User: The target is a bacterial cupin type-2 domain-containing protein: MSDAKVVRLEDTEVVPFGPLAHYQPIIGDDEGTTPIRTGIQTSQPGYEAPLHSHPYLEILHILDGTAEAWFEGHEDRKVLLRKGDTIALPPGVPHSFRVVGDEVLRLLGTHVSPRRIVAYRDGGPTDGRGYRVDDSETPGPDRS

The starting antibody Fv is: VH: QITLKESGPTLVKPTQTLTLTCTFSGFLLSPSEVDASWIRQPPGKALEWLASIFFPNYKFYNPSLKSRLTVTKDTSKNQVVLTMTNMDPVDTATYYCARIEDFALAYWGQGTLVTVSS VL: DIQMTQSPSSLSTSVGDRVTITCRASQDVDEVLAWYQQKPGKAPKLLIYDADKLHSGVASRFSGSGSGTDFTFTISSLQPEDVATYFCQQTMDLPHTFGQGTKLEIK

Computed backbone of the complex, before any changes:
């Protein structure tokens, strides 16, 4: 295993996504040296992601708990996602998800990009690493 | 290397429906992951995005052409099909299909000129 | 929709000159912007992606820069084969809108 890169989840940075969620990046770096980025999001009951889009394919795989996902303008066609389910989110289309039920949601996110790029529908800015500004540093309501 | 080729009629009468087929050939990492866009260009004018189809089967259309466009995918044939209803002479253009890679349209078909006249 | 405005609409210059074309987006598109070259009767060819990255096989005299809303495309030393129309395109959000194009000629 001399050339393998191993990332232990307990050694990763913890990025707050408001009071109800956090994100732990796994594969990827600030220099964009990997073709994809991965991370684990842990979200408590009551969490809802802000409506957002990426210019690249995003894949969410559910490790624990249950989520409900949807696209902007198609809130009547929400998709229920349970442990083992995977959703592919197309480039440039705003989407969101929320935790369903009383269990903690854990998911593996894959961004098909060397950089984390997020456009929030409400216009909220991101920092140089693509994380939402103000939510990571302000205690208060969940605004992932 | 992936190549794309548009096929379909080159002359259409007003009010008729245009159907264009984009055929992908060459190396594909997965047959089901054919993301494609349709773009047109009237003679001497700018490029205009018409529609996209993304994995696994999400479809998006130019709002200004709403209800006239349908895009479908047949992964068994490596084809993406654009249908445009109620053609008008202003729709005369070269029609391209293209594939997105690295946030850009990296591979384009050669294009097919479609003339709409009576 | 995000509108893309190119400047100038046409340009005539000499072989060996430096060429600069600008593109402005009506909304922040991060660095998710591409530049295409289109010769008459041909499909567009991708030159620059992600604002400043050279697509495979593209000559090093082509370059791009910018982020957010203001972008620049440069040919460091114009060659005769560079006579074409150049387009920018944002792919941050659908619809993937194009600039109106810049026609480059040699005088």

How does it sit?

Expert: Every structure and outcome here is computed rather than measured, and numbering runs sequentially along each chain. Heavy-chain CDR-H2 aromatics cover a patch around target Pro90, while heavy-chain Phe103 meets target Pro55 and Tyr56. Light-chain Val32 and Met92 rest against target Pro55 and Ile117, and light-chain Asp30, Glu31 and Asp50 form salt bridges with target Arg115.

User: Would you call light-chain Met92 to Val a stronger or weaker binder?

Expert: Weaker, by prediction. Methionine in CDR-L3 spans target Pro55, Ile117 and Ala119. Shorter, branched valine may lack that reach, though this design cannot be placed reliably.

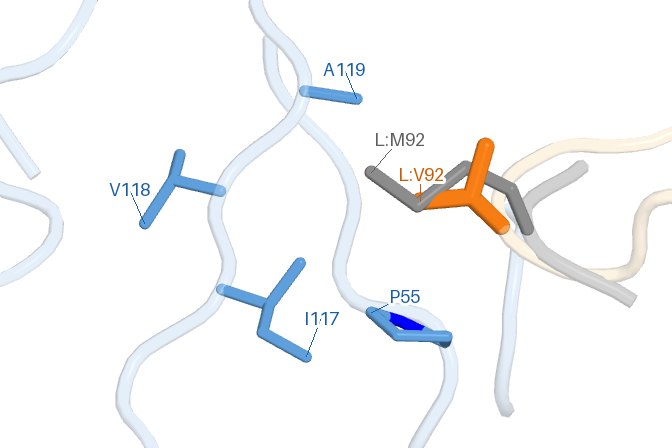
Light-chain Met92 to Val near target Pro55 and Ile117, with the old side chain gray, the new orange and target residues blue. The close-ups each come from a single predicted structure, whose polar contacts are dashed; the text counts only contacts that most of the models share.

User: Evaluate light-chain Thr91 to Ser: better, worse or equivalent?

Expert: Equivalent, as modelled. Both residues only graze target Pro55, so threonine's methyl group seems to matter little. The start remains the incumbent.

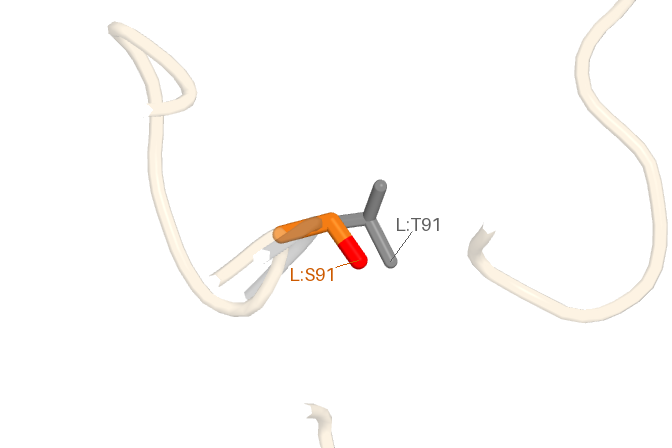
Light-chain Thr91 to Ser, with no target residue close enough to draw.

User: Is light-chain Asp30 to Tyr, with light-chain Val32 to Ala, expected to keep, gain or lose binding?

Expert: It is expected to lose a great deal. The pair removes a charge partner of target Arg115 and trims a side chain touching target Pro55 and Ile117. No dependable pose emerges, and neither substitution can be blamed alone.

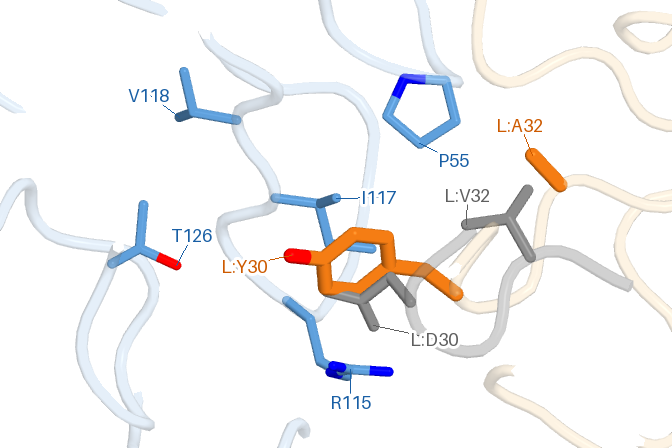
Light-chain Asp30 to Tyr and Val32 to Ala near target Pro55, Arg115 and Ile117.

User: Would one anticipate heavy-chain Pro56 to Val binding differently from the incumbent?

Expert: Yes, weaker binding is predicted. Proline only brushes target Ala88 and the new placement is uncertain, so contacts do not explain the decline.

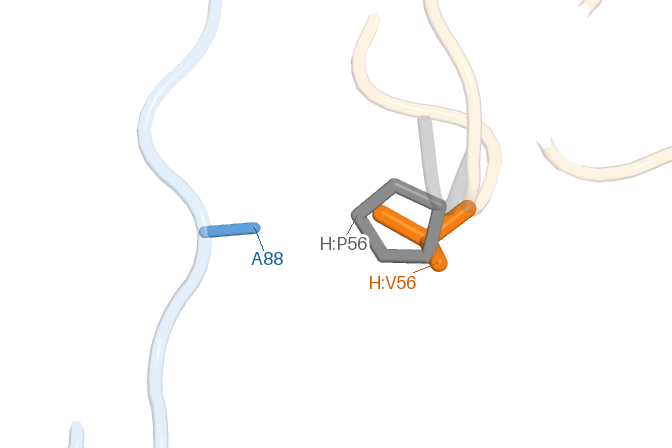
Heavy-chain Pro56 to Val near target Ala88.

User: Should I expect heavy-chain Tyr58 to Leu, with light-chain Met92 to Glu, to boost binding?

Expert: No, expect a steep decline. The ring lying against target Phe71 and Pro90 goes, and a charge replaces methionine at a nonpolar patch. Either could hurt, but there is no trustworthy pose to consult.

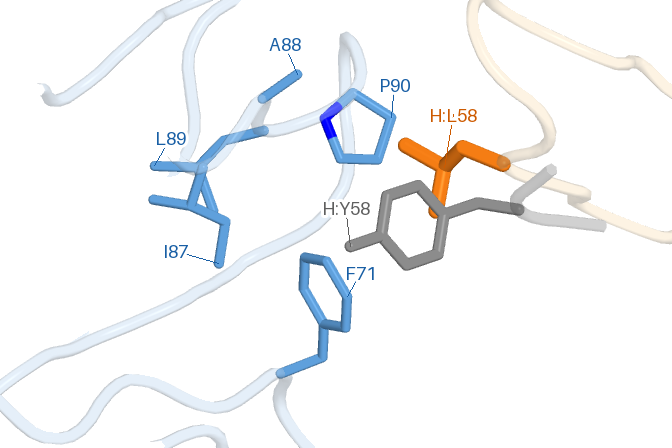
Heavy-chain Tyr58 to Leu, overlaid on the earlier pose, near target Phe71 and Pro90.

User: Would heavy-chain Tyr58 to Arg make a stronger or weaker binder?

Expert: Much weaker, the prediction says. Flexible, charged arginine probably replaces the ring poorly against target Phe71 and Pro90, although its placement is unresolved.

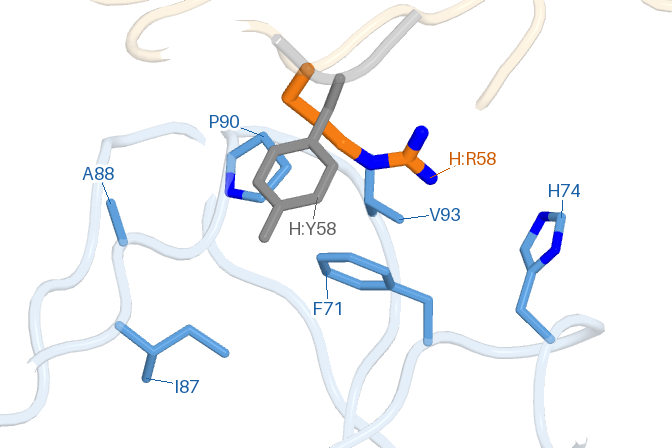
Heavy-chain Tyr58 to Arg, overlaid on the earlier pose, near target Phe71, His74 and Pro90.

User: Evaluate heavy-chain Phe55 to Arg with heavy-chain Tyr58 to Val.

Expert: Predicted binding is equivalent, so the incumbent stays. The old rings touch target Ala88, Phe71 and Pro90, whereas neither replacement holds a lasting contact. Heavy-chain Phe60 trades target Val93 for Pro91, and light-chain Asp30 loses its salt bridge. In possible compensation, light-chain Gln27 hydrogen-bonds to target Arg121 and light-chain Met92 reaches target His54.

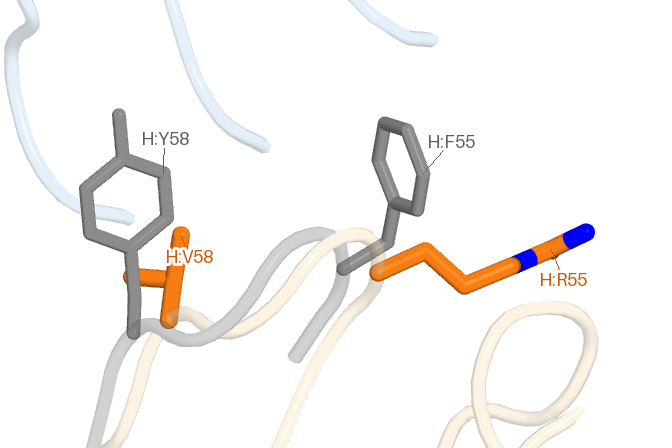
Heavy-chain Phe55 to Arg and Tyr58 to Val, with the old binder overlaid on the new pose and no target residue close enough to draw.

User: Is heavy-chain Phe54 to Val, with light-chain Met92 to Ile, expected to keep, gain or lose binding?

Expert: A large loss is expected. Phenylalanine covers target Pro90 and Pro91, and methionine the patch around target Ile117. Branched replacements may fit poorly, but the pose is uncertain and their effects cannot be separated.

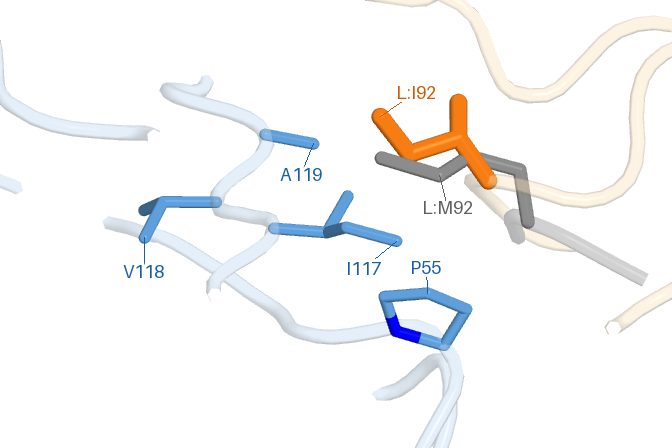
Light-chain Met92 to Ile near target Pro55, Ile117 and Ala119.

User: Would one anticipate heavy-chain Tyr58 to Trp binding differently from the incumbent?

Expert: Yes, far better binding is predicted, making this the incumbent. Where tyrosine meets target Phe71 and Pro90, tryptophan spreads over target Leu57, Pro90, Pro91 and the strand residues Ala88 and Leu89. Its broader ring plausibly suits this nonpolar surface. Heavy-chain Phe55 leaves target Ala88, while light-chain Gln27 and Met92 gain target Arg121 and His54, respectively.

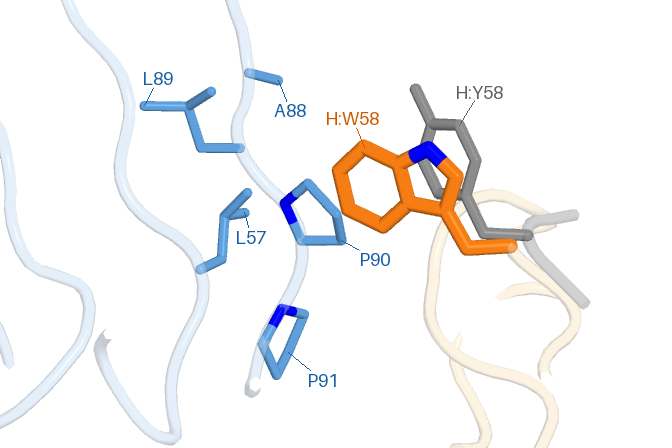
Heavy-chain Tyr58 to Trp near target Leu57, Ala88 and Pro90, with the old binder overlaid on the new pose.

User: Should I expect light-chain Asp30 to Val to boost binding?

Expert: Yes, a boost is predicted, and valine carries forward. This CDR-L1 position gives up its salt bridge to target Arg115, keeps target Ile117 and adds Ala119. With other acids available to the arginine, nonpolar packing may be worth more here.

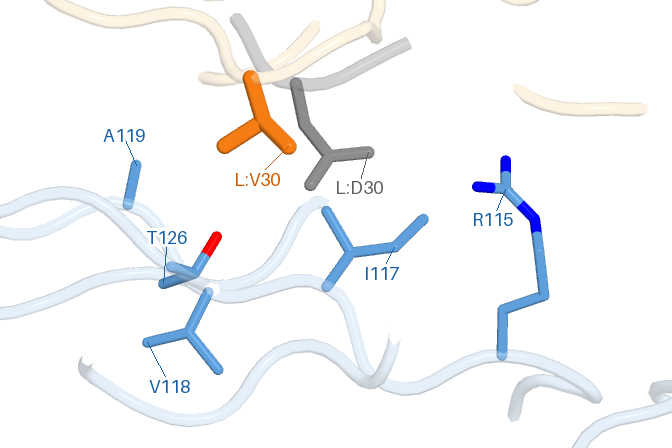
Light-chain Asp30 to Val near target Arg115, Ile117 and Ala119.

User: Would you call heavy-chain Trp58 to Ile stronger or weaker?

Expert: Weaker, as computed. Isoleucine retains only target Leu57 from tryptophan's patch, suggesting that breadth matters. Light-chain Glu31 also loses its salt bridge, and heavy-chain Phe60 exchanges target Val93 for Pro91.

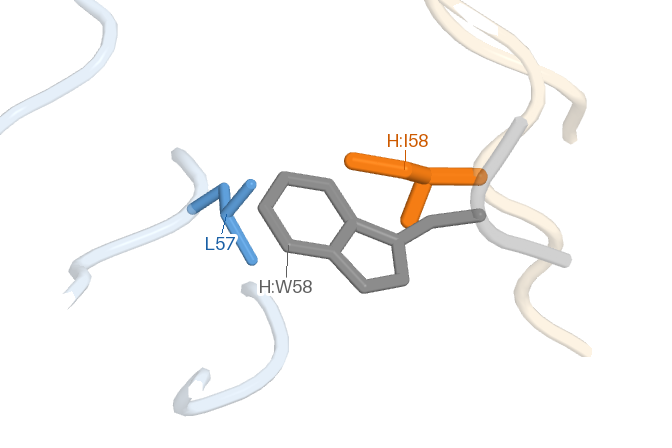
Heavy-chain Trp58 to Ile near target Leu57, with the old binder overlaid on the new pose.

User: Evaluate light-chain Val32 to Thr with light-chain Asp50 to Leu.

Expert: Equivalent by prediction, so neither is kept. Threonine holds target Pro55 but drops Ile117, while leucine forfeits the bridge to target Arg115 and merely skims Ile117. These losses leave the unchanged outcome unexplained.

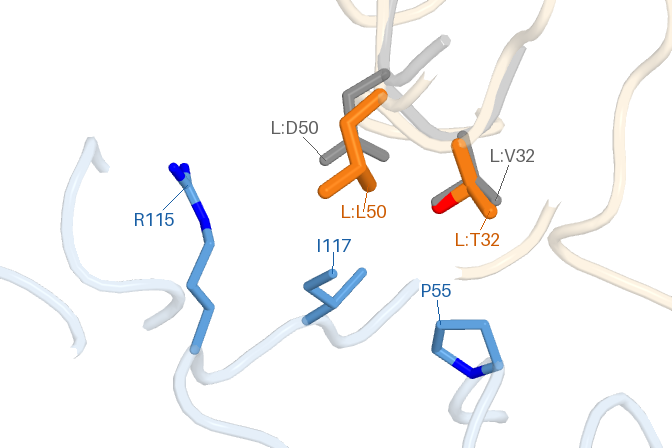
Light-chain Val32 to Thr and Asp50 to Leu near target Pro55, Arg115 and Ile117.

User: Is light-chain Asp50 to Gln expected to keep, gain or lose binding?

Expert: It is expected to keep it, and the incumbent stands. The salt bridge from CDR-L2 to target Arg115 becomes a hydrogen bond, and light-chain Asp93 loses its bridge to target Arg121. A charge at light-chain position 50 appears dispensable.

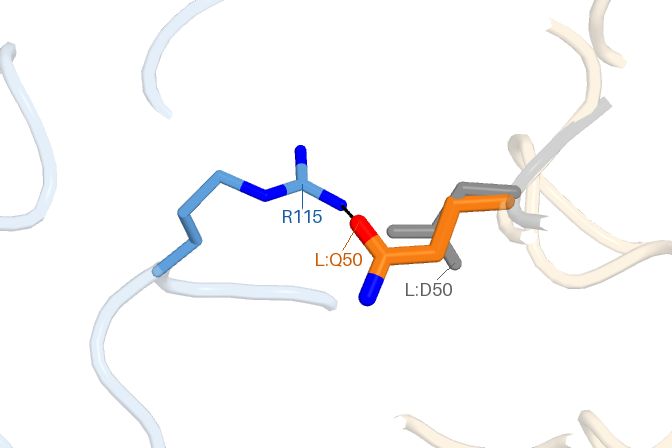
Light-chain Asp50 to Gln near target Arg115.

User: Would one anticipate heavy-chain Pro56 to Leu, with light-chain Glu31 to Asp, binding differently?

Expert: Yes, better binding is predicted, and both join the incumbent. Leucine lightly touches target Ala88, where proline now has no stable contact, and the shorter acid preserves the bridge to target Arg115. Heavy-chain Phe55 gains target Leu57 and Pro91, which may explain the improvement, though neither substitution earns sole credit.

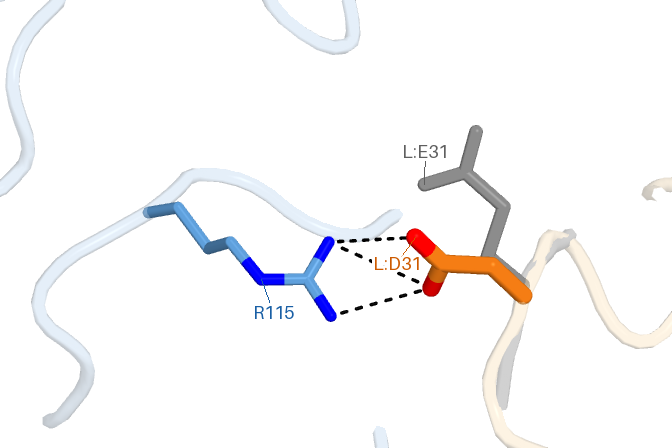
Light-chain Glu31 to Asp near target Arg115.

User: Should I expect light-chain Val32 to Leu, with light-chain Leu94 to Trp, to boost binding?

Expert: No, expect a sharp decline. The new leucine still meets target Pro55 and Ile117. Tryptophan stays against target Gly92, but the backbone-to-backbone hydrogen bond there gives way to a bond with target Pro91's backbone. Heavy-chain Phe55, Phe60 and Phe103 lose target Pro91, Pro90 and Pro55, respectively, so added bulk may disturb the wider fit.

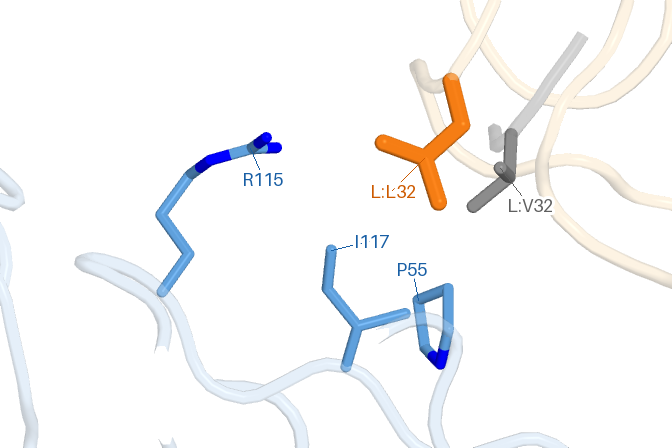
Light-chain Val32 to Leu near target Pro55, Arg115 and Ile117.

User: Which design ranks highest overall?

Expert: The one with heavy-chain Leu56 and Trp58 and light-chain Val30 and Asp31. Its interface is confidently modelled, and it is predicted to bind far better than the start: VH: QITLKESGPTLVKPTQTLTLTCTFSGFLLSPSEVDASWIRQPPGKALEWLASIFFLNWKFYNPSLKSRLTVTKDTSKNQVVLTMTNMDPVDTATYYCARIEDFALAYWGQGTLVTVSS VL: DIQMTQSPSSLSTSVGDRVTITCRASQDVVDVLAWYQQKPGKAPKLLIYDADKLHSGVASRFSGSGSGTDFTFTISSLQPEDVATYFCQQTMDLPHTFGQGTKLEIK

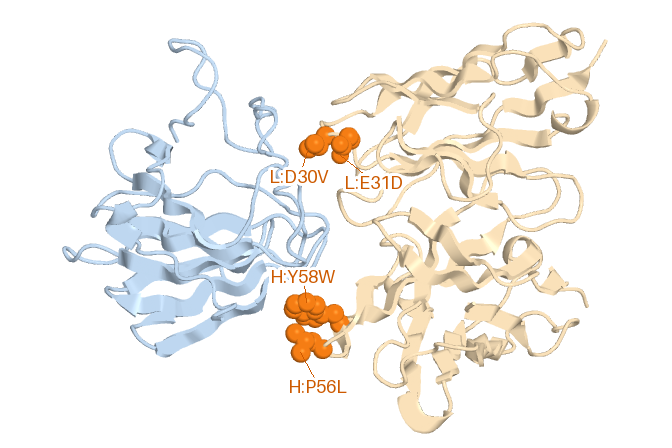
The whole complex, with the target pale blue, the binder pale orange and side chains differing from the start as orange spheres.

User: What does this target want from a binder?

Expert: The predictions favor broad aromatic cover around target Leu57, Pro90 and Pro91, led by heavy-chain Trp58 alongside Phe54, Phe55 and Phe60. Around target Pro55 and Ile117, they favor heavy-chain Phe103, compact light-chain Val30 and Val32, and long, flexible light-chain Met92.

At the polar contacts, light-chain Asp31 pairs with target Arg115, light-chain Gln27 and Asp93 engage target Arg121, and light-chain Leu94 bonds to target Gly92 through its backbone. Light-chain position 50 tolerates neutral residues.

The predictions discourage arginine or isoleucine at heavy-chain 58, and valine at heavy-chain 56 or light-chain 92. They also disfavor enlarging light-chain 32 and 94 together.